Mutating a minibinder against 6-pyruvoyltetrahydropterin synthase

The starting design was a helical minibinder of 63 residues, modelled with its second helix lying across a patch of strands and loops on 6-pyruvoyltetrahydropterin synthase from Emiliania huxleyi. No experiment stands behind these structures or binding outcomes; all are predictions.

The target sequence: MEPTSSAEDAGVYSVSVRGRAQIAHSFKGELFGAAQALHGCTYVVDAVCRGVQLQAGANYLVDICAAESALKAALARYDRRNLDDLAEFAGDNTTCERVARAVWERVAAALPRPPALASLQIVVRESDVARVEYERSLGASD

The starting binder: QSLREEIEEFFRAYPDASKSDLKVMALIFAQKFKSKEEYKEFKREFPEFAEVLESDDDFKRFR

Predicted starting complex, target first:
Amino acid sequence: MEPTSSAEDAGVYSVSVRGRAQIAHSFKGELFGAAQALHGCTYVVDAVCRGVQLQAGANYLVDICAAESALKAALARYDRRNLDDLAEFAGDNTTCERVARAVWERVAAALPRPPALASLQIVVRESDVARVEYERSLGASD
Amino acid sequence: QSLREEIEEFFRAYPDASKSDLKVMALIFAQKFKSKEEYKEFKREFPEFAEVLESDDDFKRFR
């Protein structure tokens, strides 16, 4: 067996940026009870970039300003919108899980992709007692 | 942060808020009222916001 590389003791860098989106939506299905009626929600959203190596020269994992801008642009698509009106979500209940994946896709498309950047996690909070996370590797595109 | 502070922050951030913007925010804030008295005070202070709530079919429950 080839040894795992020097990564056995390597730390993981995480760079996190935060934004908000204020939305309206409704859910289909009796299990959703009151949420079947149109209602509003404030999402607090983190984009967490992860990797084990810093970029040569700059000595950061990813440009924080670029990550912040990517998240803000993604959330601006949804901010102050009724998500039921967005074709992107047609046929889907816009649960925190579904929103987390949608934000992930938009942030991933907008992020700079240095080789050091290994993964992106989106964390969606609609309250201070629960959160939803969606995380995927970014490494295959580099 | 109190509900009043949140509403004031919204109007500072979006002084040209569209009627569509106001609908979304109305849904968020309306869920936070605990009583009819609290809504009546809000309506007195932010009449333009209450007007959107009361004029839209999606918000008729406040009439």

Along that helix, the binder's Asp21 formed a salt bridge with target Arg80, and Val24 nestled among target Ile23, Ala24, Arg80 and Arg81. Met25 lay against target Gln22, Leu27 against target Leu38 and His39, and Ile28 against target Gln22, Gly40 and Cys41, while Gln31 hydrogen-bonded to the backbone of Gly40. From a binder loop, Tyr14 hydrogen-bonded to target Asp79 and leaned on Arg80. From the fifth helix, Asp58 touched target Leu38. This design was the first running best, and every mutation was made in the binder.

The first candidate paired Val24Ala with Gln31Gly, and scoring it suggested much poorer binding. Alanine shortened the side chain seated by target Ile23 and Arg81, while glycine removed the amide that reached target Gly40 and may have loosened the helix. No reliable pose emerged, and the loss could not be assigned to either mutation alone.

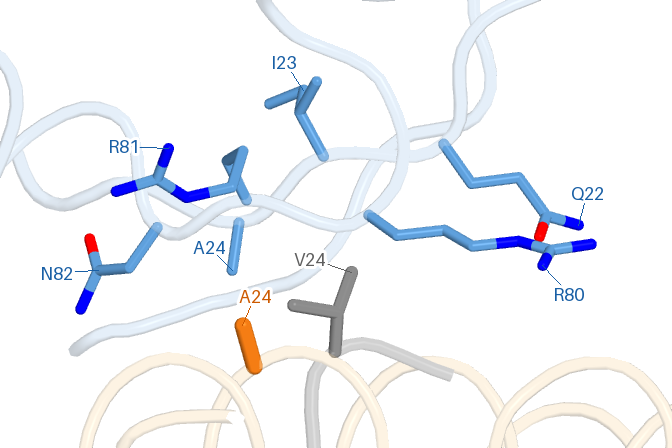
Val24Ala is shown with the old side chain in gray, the new one in orange and target residues, including Ile23, Ala24, Arg80 and Arg81, in blue. The close-ups each come from a single predicted structure, whose polar contacts are dashed; the text goes by what most predictions agree on, which may be fewer bonds.

When Tyr14Trp was introduced, predicted binding weakened. Tyrosine had offered a hydrogen bond to target Asp79 and a flat ring to Arg80. Tryptophan is also aromatic, but it is bulkier and carries its donor elsewhere, so it may have been unable to do both jobs. The candidate's placement was uncertain.

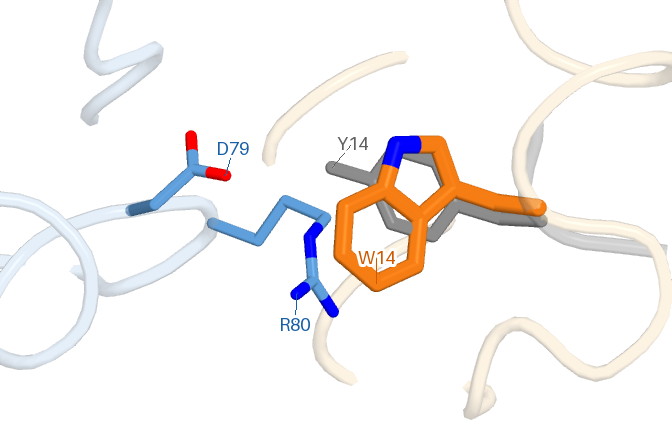
Tyr14Trp is laid onto the earlier pose beside target Asp79 and Arg80.

With Tyr14Arg, binding was expected to fall far below that of the running best. Arginine could in principle pair with target Asp79, but it also replaced the ring beside Arg80 with a like charge. Repulsion was a plausible cause, although there was no dependable pose to confirm it.

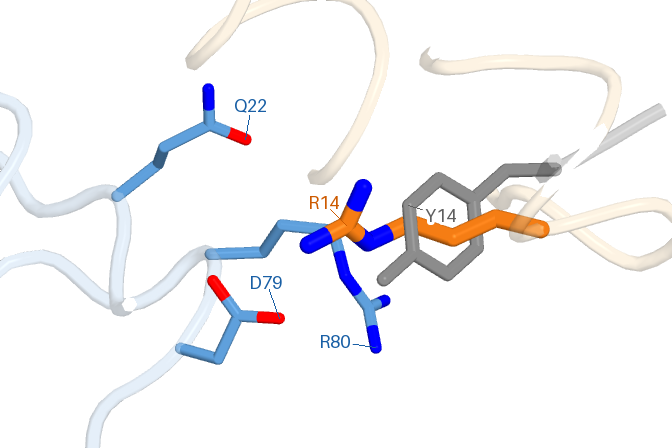
Tyr14Arg is overlaid on the earlier pose near target Gln22, Asp79 and Arg80.

For Phe10Ile, computed affinity was much lower than the running best's. This first-helix phenylalanine had only grazed target Arg80, and the variant could not be placed with confidence, so direct contacts explained little. The ring may have supported the binder's own fold in a way that a smaller, branched side chain could not.

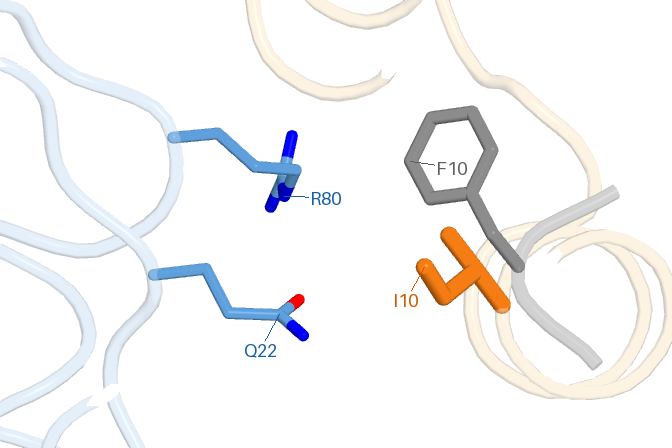
Phe10Ile is laid onto the earlier pose with target Gln22 and Arg80.

Modelling Met25Ile suggested poorer binding. The long, flexible methionine had rested against target Gln22. Isoleucine is similarly hydrophobic but branches close to the backbone, and perhaps fitted that surface less well. Its own contacts remained unresolved.

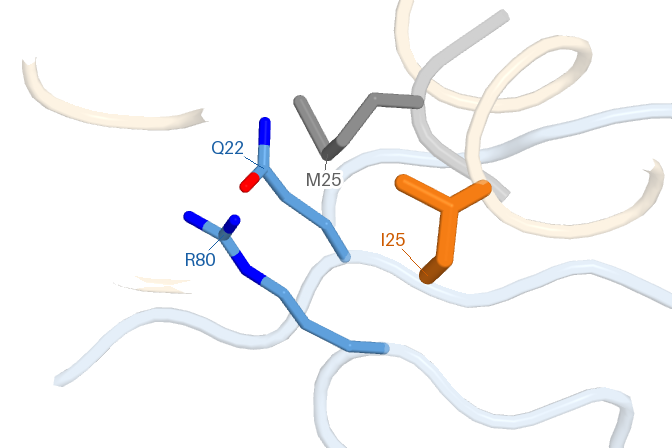
Met25Ile appears beside target Gln22 and Arg80.

When Leu27Gln went into the running best, predicted binding weakened sharply, and no clear pose remained. Leucine had covered target Leu38 and His39. A polar amide in that spot would probably have to shed water without finding hydrogen-bonding partners to compensate.

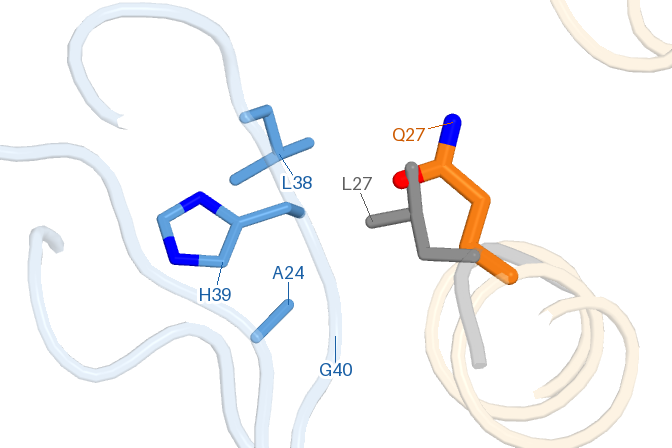
Leu27Gln is shown with target Ala24, Leu38, His39 and Gly40.

With Leu27Phe, binding was expected to decrease. Phenylalanine kept the greasy character that suited target Leu38, yet the candidate found no convincing placement. Shape therefore seemed to matter as well, with a broad, rigid ring a poor substitute for leucine's compact fork.

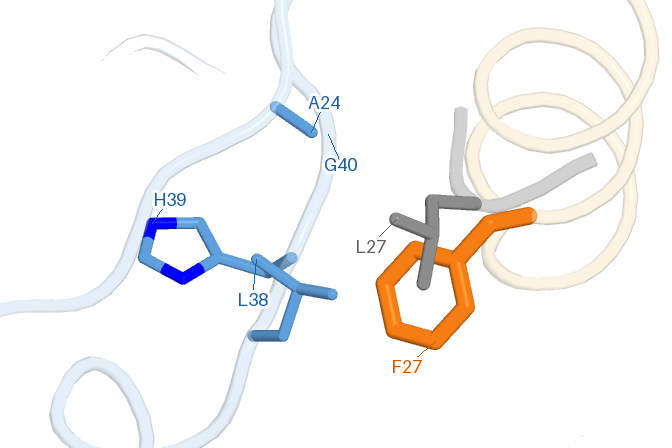
Leu27Phe is overlaid on the earlier pose by target Leu38, His39 and Gly40.

The Tyr14Phe candidate had lower predicted affinity than the running best. Only the hydroxyl was removed, leaving a ring that could still lie on target Arg80 but could not hydrogen-bond to Asp79. The pose was uncertain, but so small a change pointed to a role for tyrosine's polar tip.

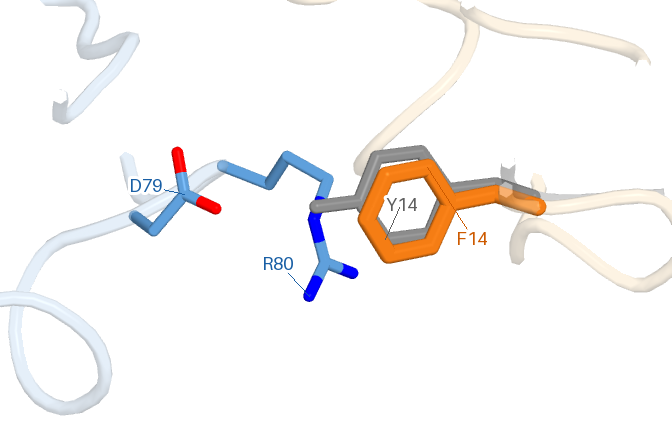
Tyr14Phe is laid onto the earlier pose next to target Asp79 and Arg80.

Modelling Gln31Met pointed to much poorer binding. Methionine has roughly glutamine's reach but lacks the amide that had bonded to the backbone of target Gly40. That stretch of backbone may have favored a polar neighbor, though no trustworthy pose showed where the methionine went.

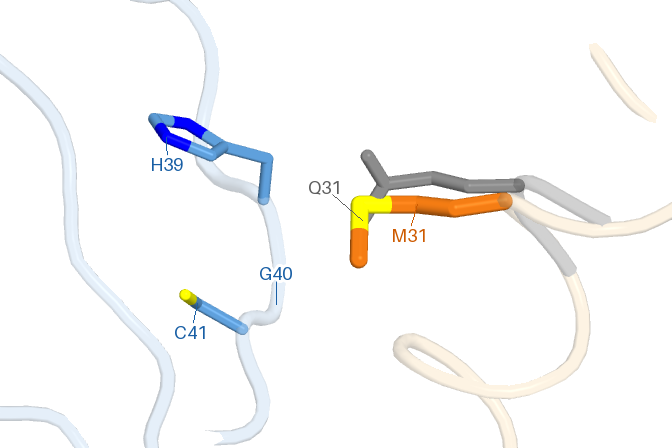
Gln31Met is overlaid on the earlier pose with target His39, Gly40 and Cys41.

When Leu27Gly was introduced, modelled binding weakened and the binder's position became uncertain. Glycine left no side chain to cover target Leu38 and His39, and it tends to destabilize helices. Leucine had now outperformed a polar, a larger and a smaller replacement, and the starting design remained the running best.

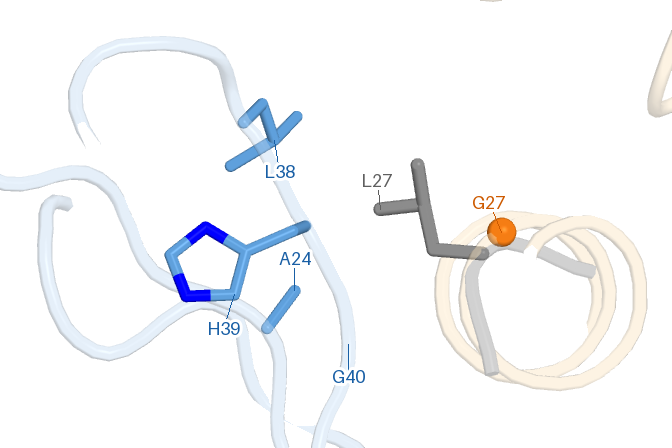
Leu27Gly is laid onto the earlier pose near target Leu38, His39 and Gly40.

With Asp58Ile, binding was expected to rise far above that of the running best. Aspartate had pressed against target Leu38, whereas isoleucine only brushed it, and the binder's Gln31 gained a contact with target His39. A small shift in seating may have helped, but the contacts did not explain so large a gain. This candidate became the running best.

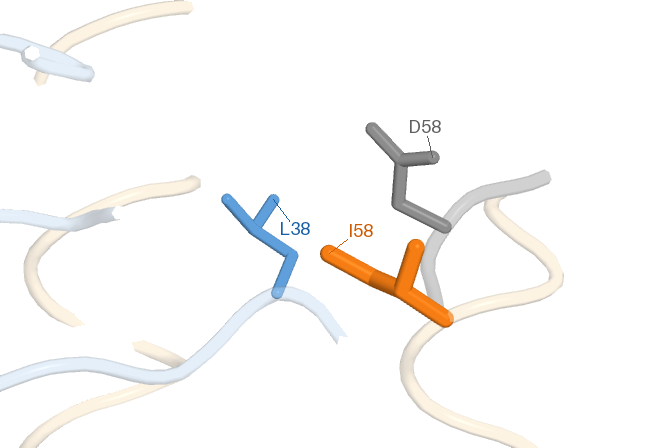
Asp58Ile is shown beside target Leu38.

For Asp21Glu, computed affinity was higher than the running best's. Glutamate kept both the packing and the salt bridge with target Arg80, and the binder's Phe10 and Met25 now settled against that arginine too. The extra methylene may have let the charges pair while leaving Arg80 better placed among its nonpolar neighbors. The mutation was carried forward alongside Ile58.

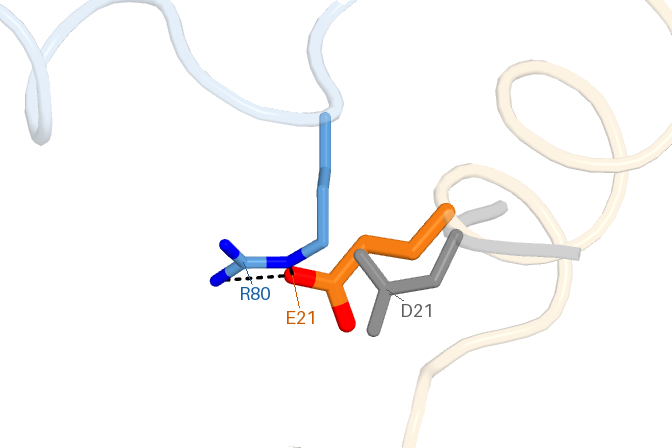
Asp21Glu appears with target Arg80.

Modelling Ile28Val together with Ile58Asp suggested better binding. Valine, one carbon smaller, kept the contacts with target Gln22 and Gly40, the restored aspartate again lay against Leu38, and the binder's Val24 now reached target Asn82. Less bulk at position 28 may have let the helix sit closer, but neither mutation was tested alone in this background. Both entered the running best.

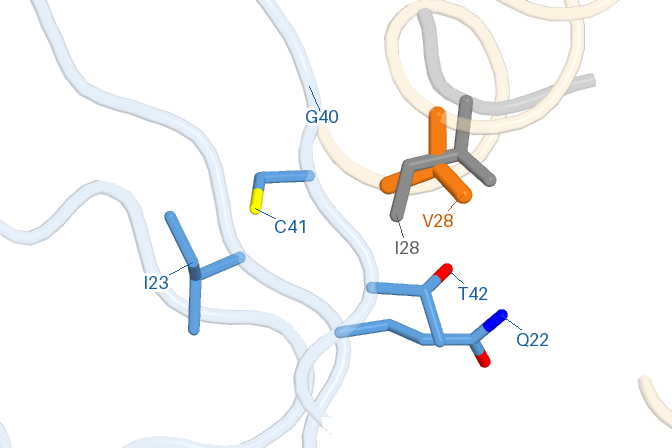
Ile28Val is shown among target Gln22, Ile23, Gly40, Cys41 and Thr42.

When Phe49Leu was introduced, predicted binding weakened. Neither side chain at this fourth-helix position made lasting contact with the target. Even so, the binder's Asp58 left target Leu38, and its Arg61 lost a hydrogen bond that it had been making to the Leu38 backbone. The phenylalanine may have braced the fifth helix from within the binder.

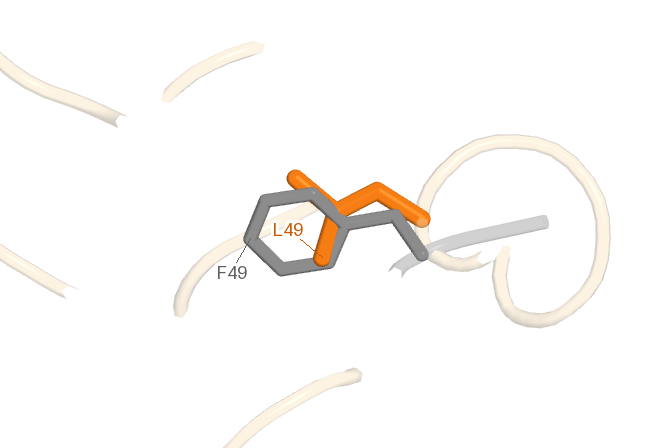
Phe49Leu is shown with no target residue close enough to draw.

With Lys34Glu and Arg61Lys together, binding was expected to decrease. Position 34, in a binder loop, had no persistent target contact with either charge. At position 61, the shorter lysine failed to keep arginine's hydrogen bond to the backbone of target Leu38. That loss offered one explanation, but an effect of the charge reversal could not be excluded.

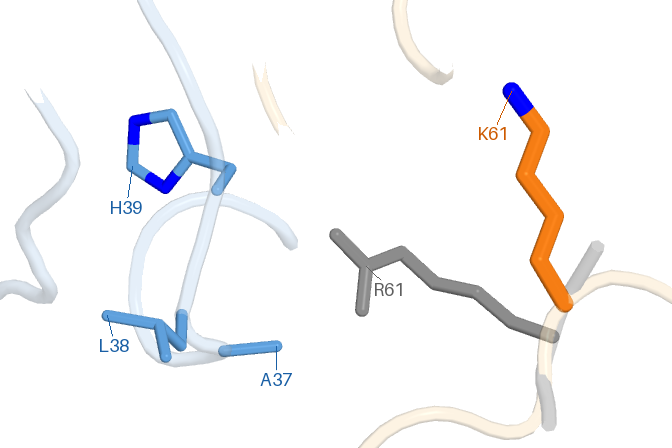
Arg61Lys appears near target Ala37, Leu38 and His39.

The Val28Asn candidate had far lower predicted affinity than the running best. Asparagine still touched target Gln22 and Gly40, and it added hydrogen bonds to the backbones of Ile23, Cys41 and Thr42 and to the Thr42 side chain. Elsewhere, the binder's Lys23 met target Leu38, while Arg61 lost its backbone bond there. The new bonds perhaps failed to repay the cost of burying an amide where a nonpolar side chain had sat.

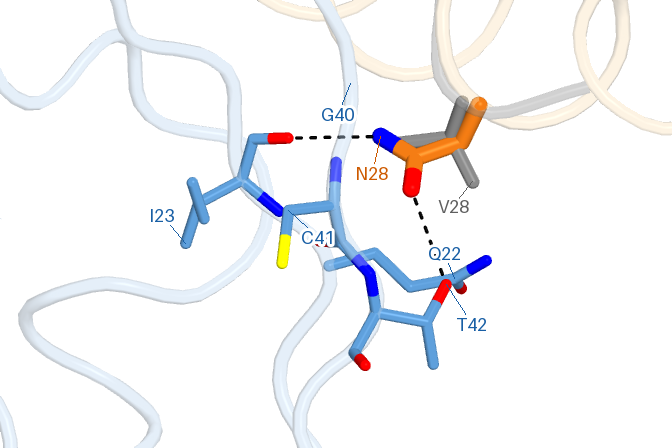
Val28Asn is shown among target Gln22, Ile23, Gly40, Cys41 and Thr42.

Modelling Lys60Glu indicated poorer binding. Neither residue engaged the target steadily, but the binder's nearby Asp58 lost its contact with target Leu38. Reversing the charge may have disturbed the fifth helix, although the contacts did not reveal how.

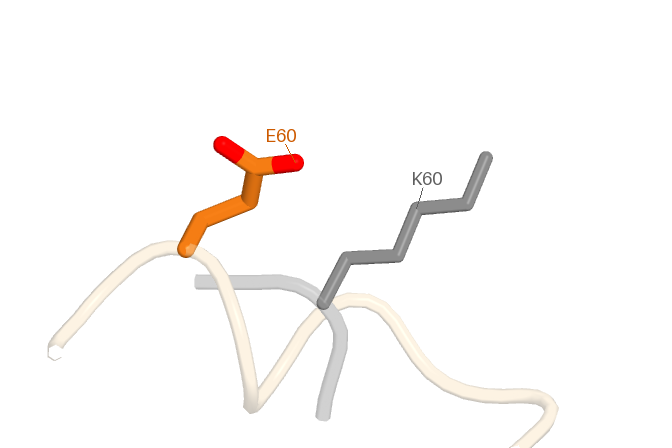
Lys60Glu is shown with the old binder laid onto the new pose and no target residue near enough to draw.

When Met25Trp went into the running best, predicted binding weakened greatly. Tryptophan touched target Gln22 and Arg80 as methionine had, and the binder's Val28 gained target Cys41. However, Val24 parted from target Asn82, Gln31 no longer rested on Gly40, and Arg61 lost its bond to the Leu38 backbone. The bulky ring seemed to keep its own partners at the price of shifting the rest of the binder.

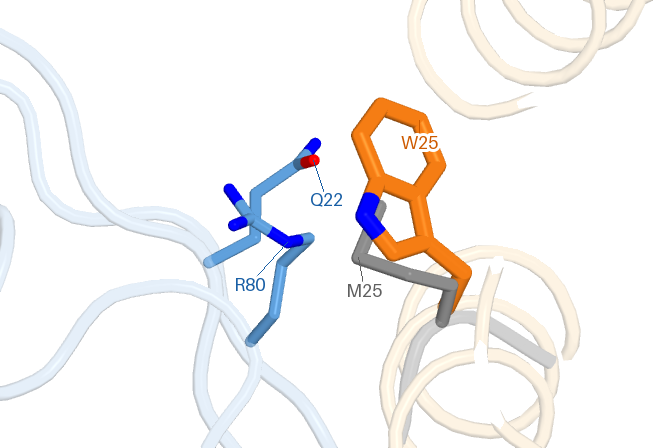
Met25Trp appears beside target Gln22 and Arg80.

With Glu37Lys and Glu54Asp, binding was expected to stay about level with the running best. These positions, in the third and fourth helices, had no sustained target contact before or after. A new hydrogen bond from the binder's Glu6 to target Gln22 brought no evident benefit, and the pair was not kept.

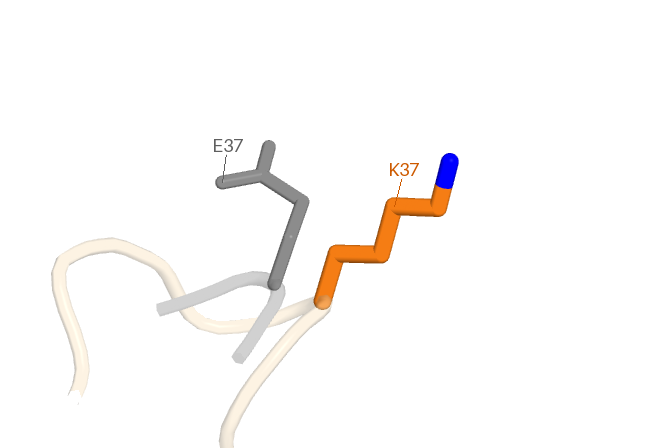
Glu37Lys is shown with no target residue within drawing range.

The best design overall was therefore the one produced by Ile28Val with Ile58Asp. Because position 58 had returned to aspartate, it differed from the start only by Asp21Glu and Ile28Val. Its predicted binding was nonetheless far better, and its interface was modelled with confidence.

The final binder: QSLREEIEEFFRAYPDASKSELKVMALVFAQKFKSKEEYKEFKREFPEFAEVLESDDDFKRFR

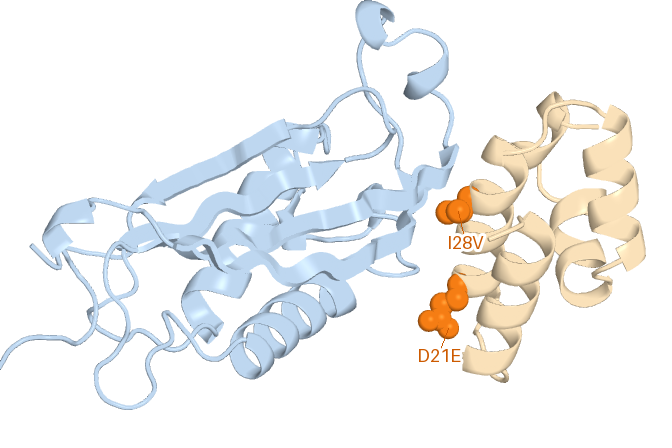
The whole final complex is shown with the target in pale blue, the binder in pale orange and the side chains changed by Asp21Glu and Ile28Val as orange spheres.

Taken together, the predictions favored a binder that surrounded target Arg80. Glutamate at binder position 21 supplied the opposite charge, with Val24 and a flexible Met25 alongside. Tyr14, which in the final model both lay on Arg80 and hydrogen-bonded to it, did better than every replacement tried. Toward the target's strands, the favored design placed a small nonpolar side chain at position 28 and kept glutamine at 31 against Gly40. Around target Leu38, it used leucine at 27, supported by Asp58 and by an arginine at 61 that reached the backbone, although position 58 had also done well as isoleucine.

The predictions argued against polar amides at binder positions 27 and 28, large rings at 25 and 27, a positive charge at 14, and trimming Phe10 or Phe49, which probably supported the fold. Above all, they favored closely fitting side chains along the second helix that kept the binder in touch with target Arg80 and Leu38 at the same time.